The starting design is a 122-residue nanobody (VHH) against the putative cysteine protease YraA from Pseudomonadota. It sits across a patch of helices, strands and loops, using all three CDRs and a little of its framework. All structures and outcomes here are predicted by a model rather than measured.

Target sequence: MPSIDNAKIVIVATDGFEQSELTTPQKQLAEAGATVHVASPDGSNIKGWDKDHWGDETKADLKIEDIDVATYDAMVLPGGQINPDVLRADADVVQKIKDFAATGKTLAAICHAPWLLIEADLVRGKRLTSYNSIRTDLKNAGAEVVDEEVAQDGNLITSRNPGDLDAFCKTIVEAVSASRDKAAA

Starting design: EVQVVESGGGLVQPGGSLRLSCAASGFAAGGFITLIGWYRQAPGNQHERVAIIGRSGERYYPDSVKGRFTISRDNAKNTGYLQMNSLKSEDTAVYYCATLIFEKGGPLREYWGQGTQVTVSS

The two are predicted to dock like this:
């Protein structure tokens, strides 16, 4: 019995996403009942990165610029050393993340993806986690950085690495379910 | 046009050391190298990844070179380095530098150097 039937979730990524950090949320959130879209910078398919080599191609459903933030219940930002490092240099992508954050809906980032939250100015005063090597970046940006499987601060959900993916996805499902229950009431 | 140039190869005895350099140039202002990797190919073999370093300094090594090879980079100079210690005859190969470079408005592109020969022989 899915708890988030008819929810819409957008995963935002470019080439070099950590393979499992896109594909696991794509699978688990869809299994929970959501329609899951992948948005890429130009709408082209994107290739994952698996530790030290290119991974599998993932189909993109739309361009990042075409995301209508009002229609999605959550935005998910997978990590990898390449993907968020490239995306944070694109002001239009950063603005789309800001626009989504302004809706107050679930925003989830894993691994190196919190670099994007720094660029979007979303981390100051927030309790969050990340991949271990970028925690100083987050601390310097004003975050309260923790080393936890999942950190949740309001609508912001963060996790550290692929080992956290089950807890990451579970927390997203719970947050989306809770948000939708309130809207229906 | 982007150029990637390796240097530092040569002939060394077993147990010796070499330091390879990889310099990238010619990409647009505001561009940057996301990853620098070193790969090697011995005759009749596929390319083997021997080291990767991200822009923030995160490193990966396969077991075959772990503890013997060290990758580093100088982002201000757009240059990567591979320190190879305790060299063995099986390290003999052409070593290639590969870079993933971001330029504003374009896709990530992979650029390879011409290769530099490393020969480990008595």
């Amino acid at each position: 019995m899915p708890s988030i039937d008819n929810a819409k979730i957008v995963i935002v990524a470019t080439d070099g996403f950590e393979q499992s950090e896109l594909t696991t949320p794509q699978k688990q959130l869809a299994e929970a009942g959501a329609t899951v879209h992948v948005a890429s910078p130009d709408g082209s398919n994107i290739k994952g990165w698996d530790k030290d080599h290119w991974g599998d191609e993932t189909k993109a459903d739309l361009k990042i610029e075409d995301i209508d933030v009002a229609t999605y219940d959550a935005m998910v930002l997978p990590g990898g050393q390449i993907n968020p490092d490239v995306l944070r240099a694109d002001a239009d992508v950063v603005q789309k993340i800001k626009d989504f954050a302004a809706t107050g809906k679930t925003l989830a980032a894993i691994c190196h993806a919190p670099w994007l939250l720094i660029e979007a100015d979303l981390v100051r005063g927030k309790r969050l986690t990340s991949y271990n090597s970028i925690r100083t970046d987050l601390k310097n940006a004003g975050a309260e950085v923790v080393d936890e499987e999942v950190a949740q601060d309001g609508n912001l959900i963060t996790s550290r690495n692929p080992g956290d993916l089950d807890a990451f996805c579970k927390t997203i499902v719970e947050a989306v379910s809770a948000s939708r229950d309130k809207a229906a009431a | 046009e982007v150029q990637v140039v390796e240097s530092g190869g040569g002939l060394v005895q077993p147990g010796g050391s070499l330091r390879l350099s990889c310099a990238a140039s010619g990409f647009a202002a505001g561009g940057f190298i996301t990853l620098i990797g070193w790969y090697r190919q011995a005759p009749g073999n596929q390319h083997e990844r021997v080291a990767i370093i991200g822009r923030s300094g995160e490193r990966y090594y396969p077991d075959s070179v772990k503890g013997r090879f060290t990758i580093s980079r100088d982002n201000a100079k757009n240059t990567g380095y591979l320190q190879m210690n305790s060299l063995k005859s099986e390290d003999t190969a052409v070593y290639y530098c590969a870079t993933l470079i971001f330029e504003k408005g374009g896709p990530l592109r992979e650029y390879w150097g011409q290769g530099t020969q490393v020969t480990v022989s008595s």

Numbering is sequential along each chain, with no antibody scheme, and mutations always refer to the binder. In CDR1, F32 rests on target D85 and A89, and L35 on target W49 and I82. Framework R49 forms a salt bridge with target D52, which binder I52 and Y60 also touch. In CDR2, R55 pairs with target D85, S56 meets target W115, and E58 hydrogen-bonds to target H112 and S133. In CDR3, L100 lies against target W54 and I82, while F102 and L108 cover target V86. Each variant is compared with the parent sequence, the best design up to that point.

## R55E, S56L and L100M

The variant with R55E, S56L and L100M scores far below the starting design and cannot be placed reliably on the target. R55E turns the partner of target D85 into a like charge, a plausible cause. The mutations facing target W115, W54 and I82 may also contribute.

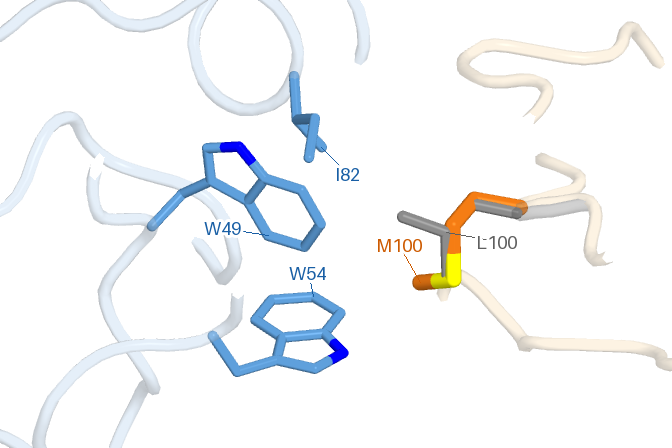
L100M overlaid on the parent pose near target W49, W54 and I82, with the old side chain gray, the new one orange and target residues blue. The close-ups each come from a single predicted structure, whose polar contacts are dashed; the text goes by what most predictions agree on, which may be fewer bonds.

## G54P, R55F and E110T

Together, G54P, R55F and E110T are predicted to be very damaging, leaving the binding mode uncertain. Binder G54 and E110 only graze target Q81 and W54, respectively. Proline may strain CDR2, and phenylalanine cannot keep the salt bridge to target D85.

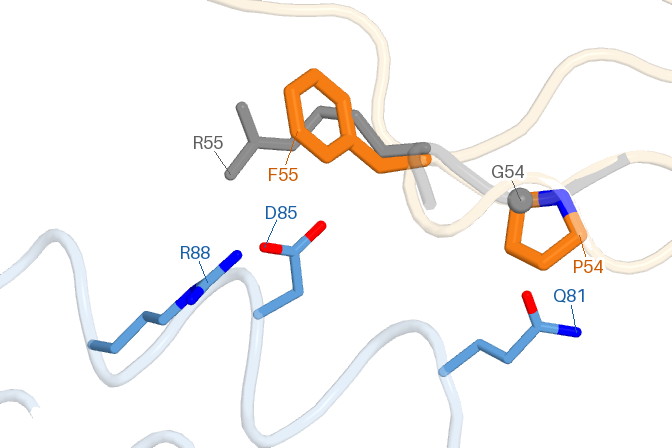
R55F and G54P overlaid on the parent pose near target Q81, D85 and R88.

## E58S

With E58S alone, predicted binding is much weaker, and no dependable complex emerges. The glutamate lies against target Q81 and Y131 and hydrogen-bonds to target H112 and S133. Serine is uncharged and probably too short to reach across this polar patch.

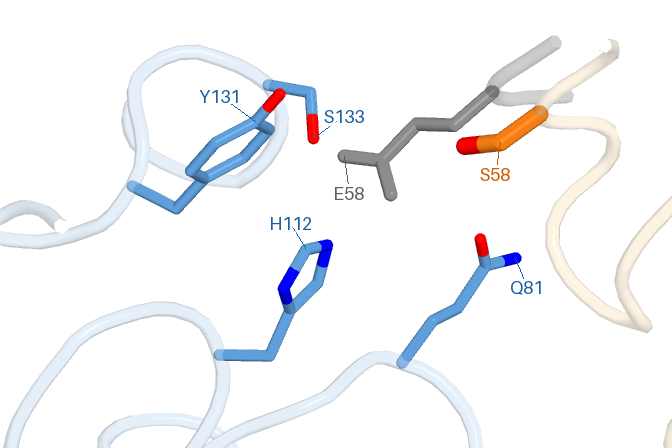
E58S with target Q81, H112, Y131 and S133.

## R55N, Y60R and L100H

The combination of R55N, Y60R and L100H is computed to be highly unfavorable. It removes the charge facing target D85 and the ring on target D52, and puts a polar group by target W54 and I82. Without a trustworthy structure, any of these could be responsible.

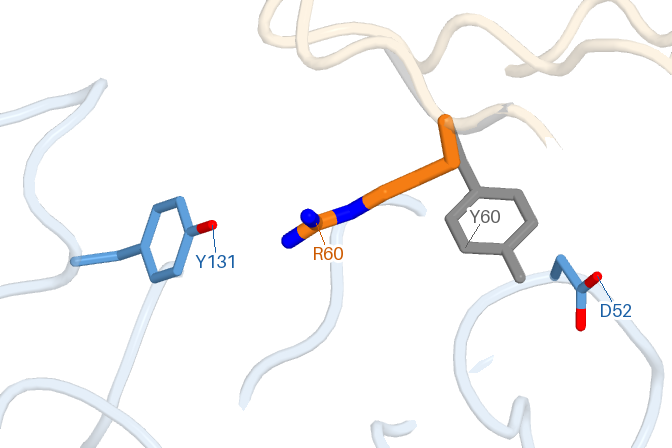
Y60R overlaid on the parent pose near target D52 and Y131.

## F32Y, R55Y and S56F

Introducing F32Y, R55Y and S56F makes predicted binding far weaker, with no settled placement. The salt bridge to target D85 is again impossible, and the larger side chains at binder positions 32 and 56 might crowd target A89 and W115.

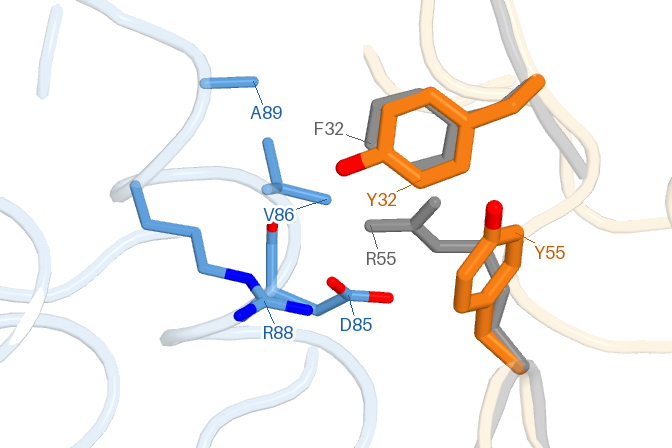
F32Y and R55Y overlaid on the parent pose near target D85, V86, R88 and A89.

## R55D, L100F and F102L

A variant carrying R55D, L100F and F102L scores far below the parent sequence, and its orientation is unresolved. Aspartate would be expected to repel target D85, while the CDR3 mutations reshape the surface that meets target W54, I82 and V86.

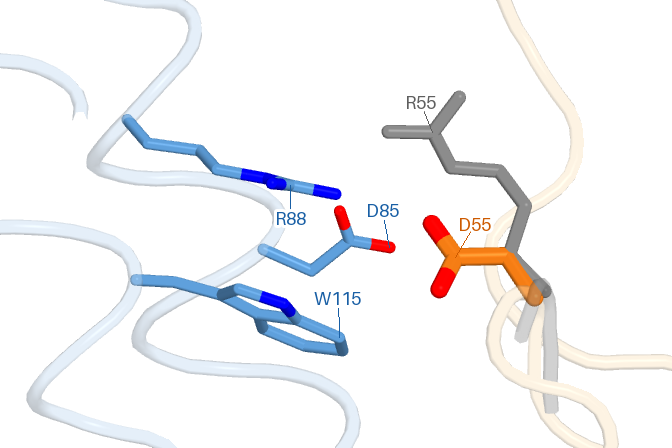
R55D overlaid on the parent pose near target D85, R88 and W115.

## G54F

G54F is predicted to be strongly advantageous. Where glycine hardly reaches target Q81, phenylalanine nestles against target W49, Q81 and I82. The ring probably fills an empty space and buries nonpolar surface on both partners.

Nearby, binder S56 gains a hydrogen bond to target Q81. The improvement comes even though binder F32 leaves target D85, binder L35 leaves target I82, and binder E58 loses its hydrogen bond to target H112. G54F is carried forward into the parent sequence.

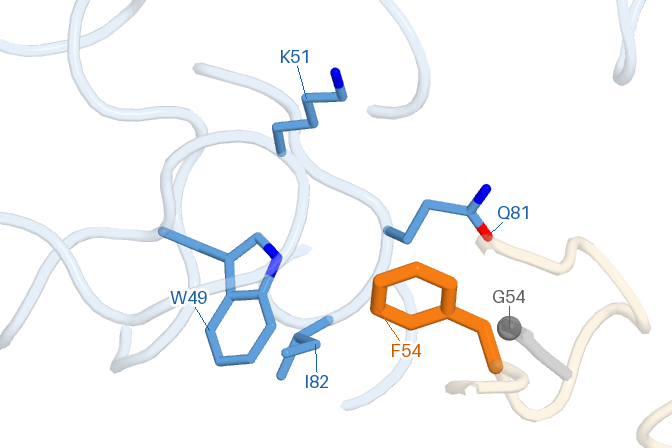
G54F with target W49, K51, Q81 and I82.

## I52R, F54V and L108H

I52R, F54V and L108H are jointly computed to be very unfavorable and yield no reliable complex. Valine removes the ring from target W49, Q81 and I82. The new charge near target D52 and the histidine at the lightly engaged binder position 108 could add to the cost.

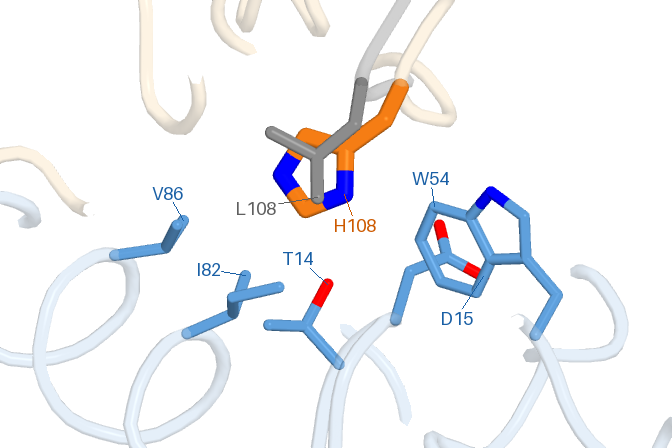
L108H with target D15, W54, I82 and V86.

## F32T, R55K and F102L

With F32T, R55K and F102L, predicted binding is much weaker. Lysine keeps the salt bridge to target D85 and leucine stays on target V86, but threonine loses the hold that binder F32 has on target V86 and A89. That is the most visible loss, although the variant does not isolate it.

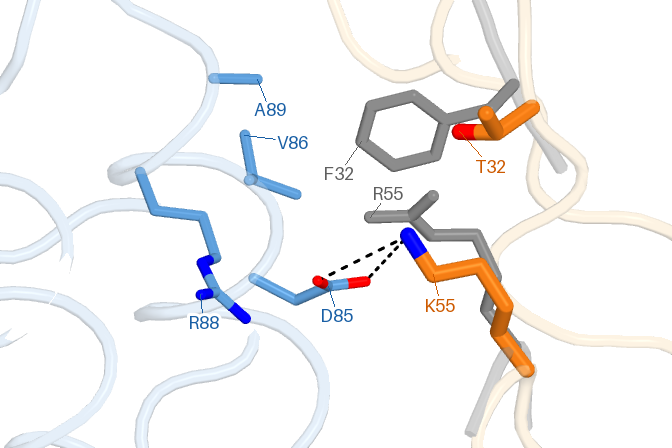
R55K and F32T with target D85, V86, R88 and A89.

## F54V

On its own, F54V scores far below the parent sequence. Valine still touches target Q81 but no longer lies against target W49 or I82. Being hydrophobic seems insufficient here: the side chain apparently also needs the reach of a ring.

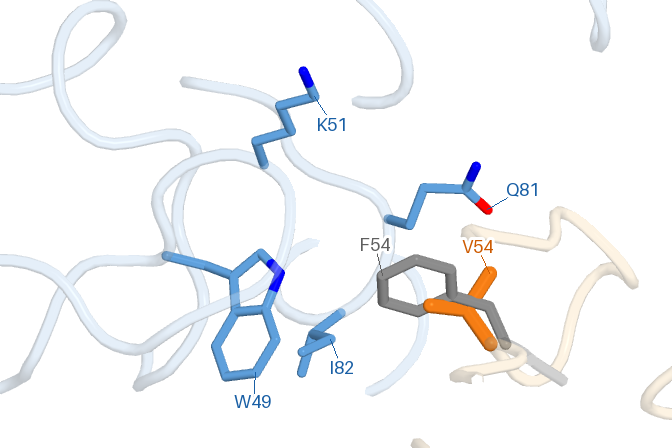
F54V with target W49, K51, Q81 and I82.

## F32N, F54L and R55N

The set F32N, F54L and R55N is predicted to be severely damaging, and the binder finds no definite position. Aromatic rings disappear from both the target V86 and W49 patches, along with the charge opposite target D85. Their separate costs cannot be told apart.

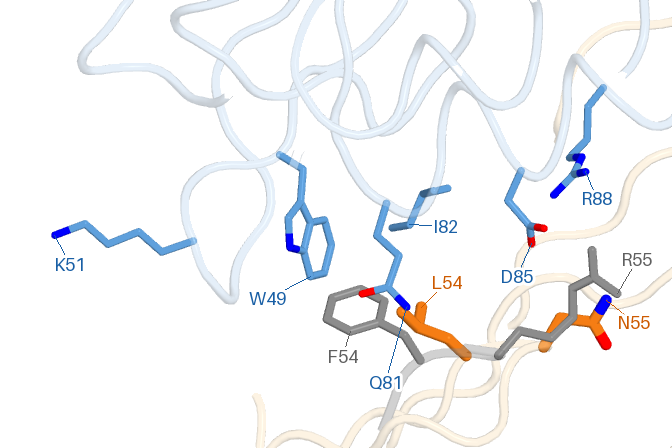
F54L and R55N with target W49, Q81, I82, D85 and R88.

## R55Y

R55Y by itself is computed to be strongly unfavorable. Tyrosine only brushes target D85, with no salt bridge, and binder F32 slips off target A89. Arginine sits close to the like charge of target R88, but its pairing with D85 appears to outweigh that repulsion.

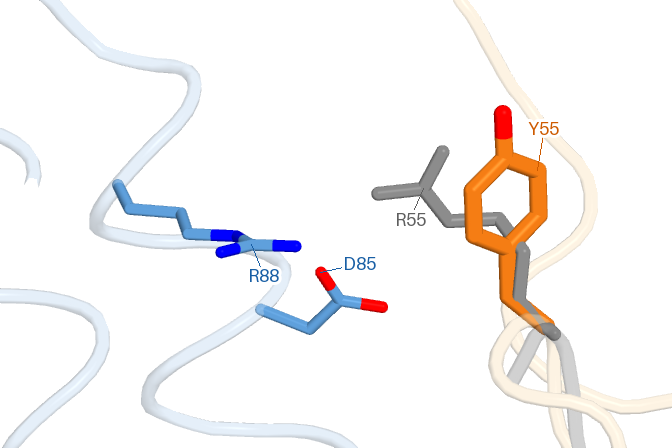
R55Y with target D85 and R88.

## F32V, L35F and F54Q

Combining F32V, L35F and F54Q gives far weaker predicted binding and no credible placement. Valine offers less surface to target V86 and A89, and glutamine brings a polar amide to target W49 and I82. A new ring at binder position 35 does not rescue the combination.

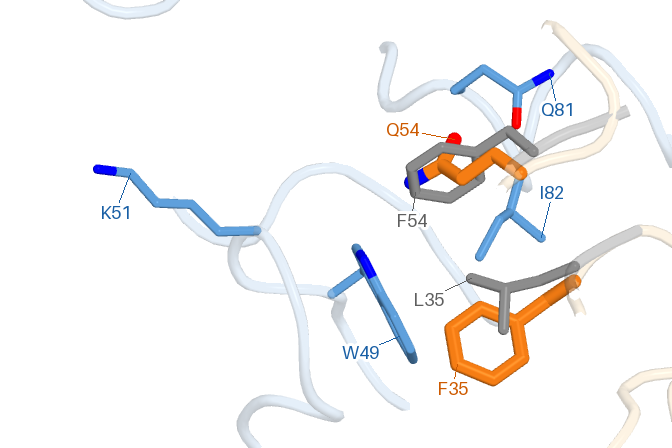
F54Q and L35F with target W49, K51, Q81 and I82.

## S56L, E58Y and L100S

The variant with S56L, E58Y and L100S scores below the parent sequence. Leucine lies on target W115 and tyrosine on target Q81, but neither keeps its predecessor's hydrogen bond to Q81. Serine largely lets go of target W54, and binder R49 loses its salt bridge with target D52. New packing, including binder I52 on target W49, seems not to repay these losses.

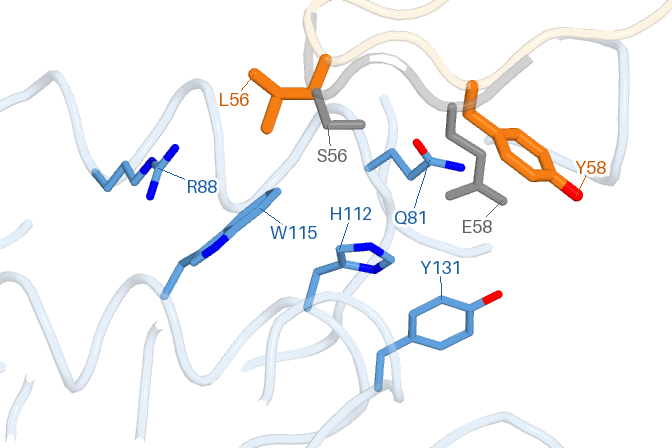
E58Y and S56L with target Q81, H112, W115 and Y131.

## I52H

I52H is predicted to be tolerated, scoring about level with the parent sequence. Histidine rests on target D52 as isoleucine does, and binder L108 settles against target V86. The preserved contact may explain the small effect. The mutation is not carried forward.

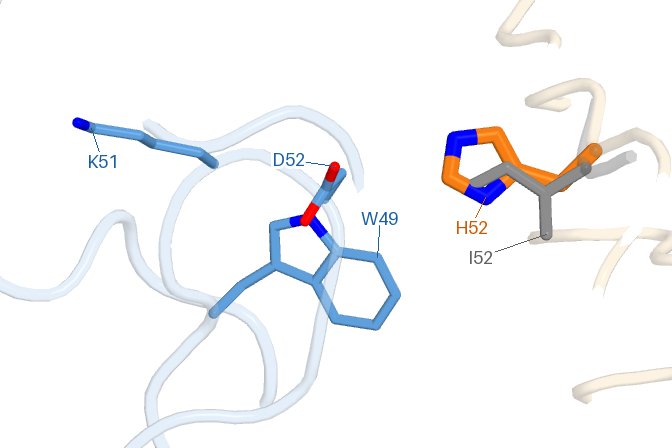
I52H with target W49, K51 and D52.

## I52M, F54Y and L108D

Together, I52M, F54Y and L108D are computed to be very unfavorable. Methionine stays on target D52. Tyrosine keeps target Q81 and I82 but trades packing on target W49 for a hydrogen bond, and aspartate skims target D15, I82 and V86. These modest shifts do not clearly explain the drop, though burying a hydroxyl or placing an acid near target D15 could be costly.

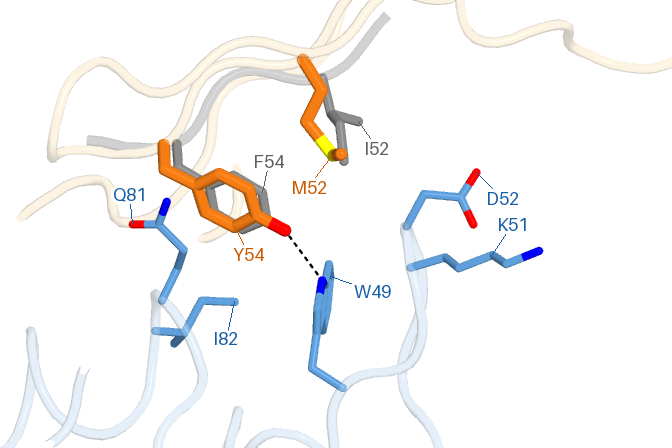
F54Y and I52M with target W49, D52, Q81 and I82.

## L35Y, F102Y and G106K

With L35Y, F102Y and G106K, predicted binding is stronger. Binder Y35 keeps the contact with target W49, reaches target I82 and hydrogen-bonds to target W54. Binder Y102 spreads from target V86 onto A89, while K106, like the glycine it replaces, makes no lasting contact.

Binder L100 and L108 gain packing on target I82 and V86, respectively, binder I52 shifts from target D52 to W49, and binder F32 leaves target V86. The tyrosines plausibly help by covering more of the nonpolar patch, but no mutation is tested alone. All three are carried forward.

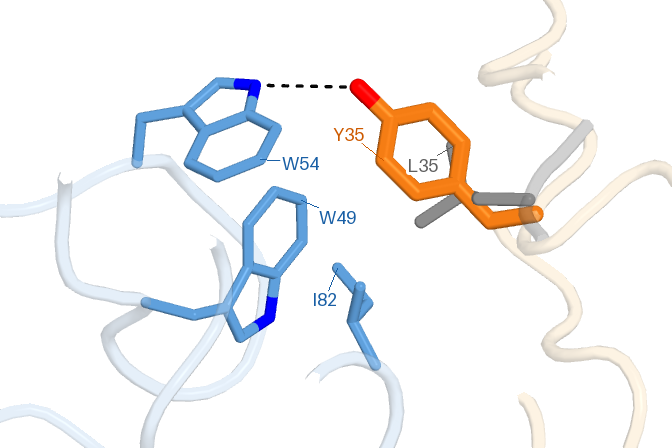
L35Y with target W49, W54 and I82.

## F54T

F54T is predicted to be highly damaging. Like valine, threonine retains target Q81 while giving up target W49 and I82, which again suggests that a short, branched side chain cannot span the site. Binder E58 also exchanges its hydrogen bonds with target Q81 and Y131 for a bond to target H112.

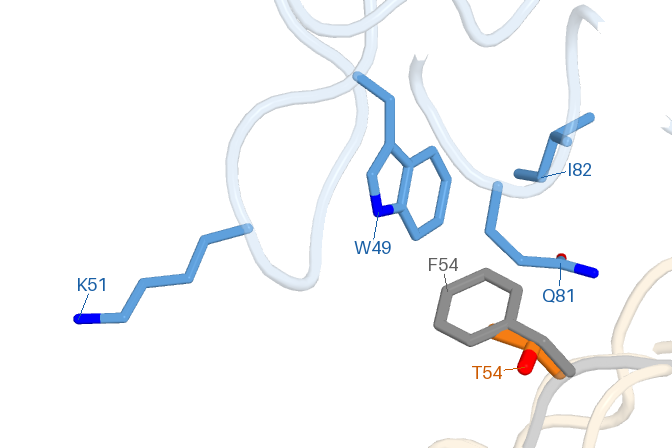
F54T with target W49, K51, Q81 and I82.

## The final design and what the target wants

The best design overall carries L35Y, G54F, F102Y and G106K, and it scores far above the start, with a confidently modelled interface.

Final design: EVQVVESGGGLVQPGGSLRLSCAASGFAAGGFITYIGWYRQAPGNQHERVAIIFRSGERYYPDSVKGRFTISRDNAKNTGYLQMNSLKSEDTAVYYCATLIYEKGKPLREYWGQGTQVTVSS

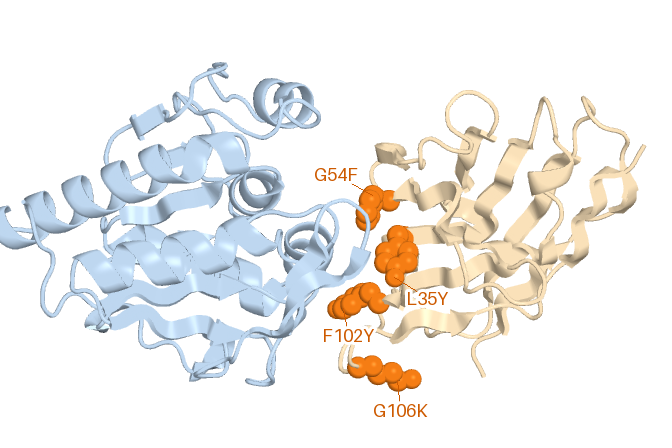
The whole final complex, with the target pale blue, the binder pale orange and the side chains that differ from the start as orange spheres.

The predictions favor an interface built around CDR2, where single mutations give the clearest evidence. Binder position 54 does best with phenylalanine, a large nonpolar ring spanning target W49, Q81 and I82. Position 55 favors arginine opposite target D85, and position 58 favors glutamate, which is long enough to hydrogen-bond with the polar patch around target Q81 and Y131.

The evidence around this core comes from combined mutations and is less certain. It favors aromatic residues at binder positions 32 and 102 over the target's V86 and A89 patch, tyrosine at 35 against target W49, W54 and I82, leucines at 100 and 108, and serine at 56 to hydrogen-bond with target Q81. Binder position 52 accepts isoleucine or histidine.

The predictions argue against small or polar side chains at binder position 54, removing or reversing the charge at 55, and shortening 58 to serine. Even conservative swaps such as F54Y and R55K deserve caution, since each appears only in a variant with much weaker predicted binding.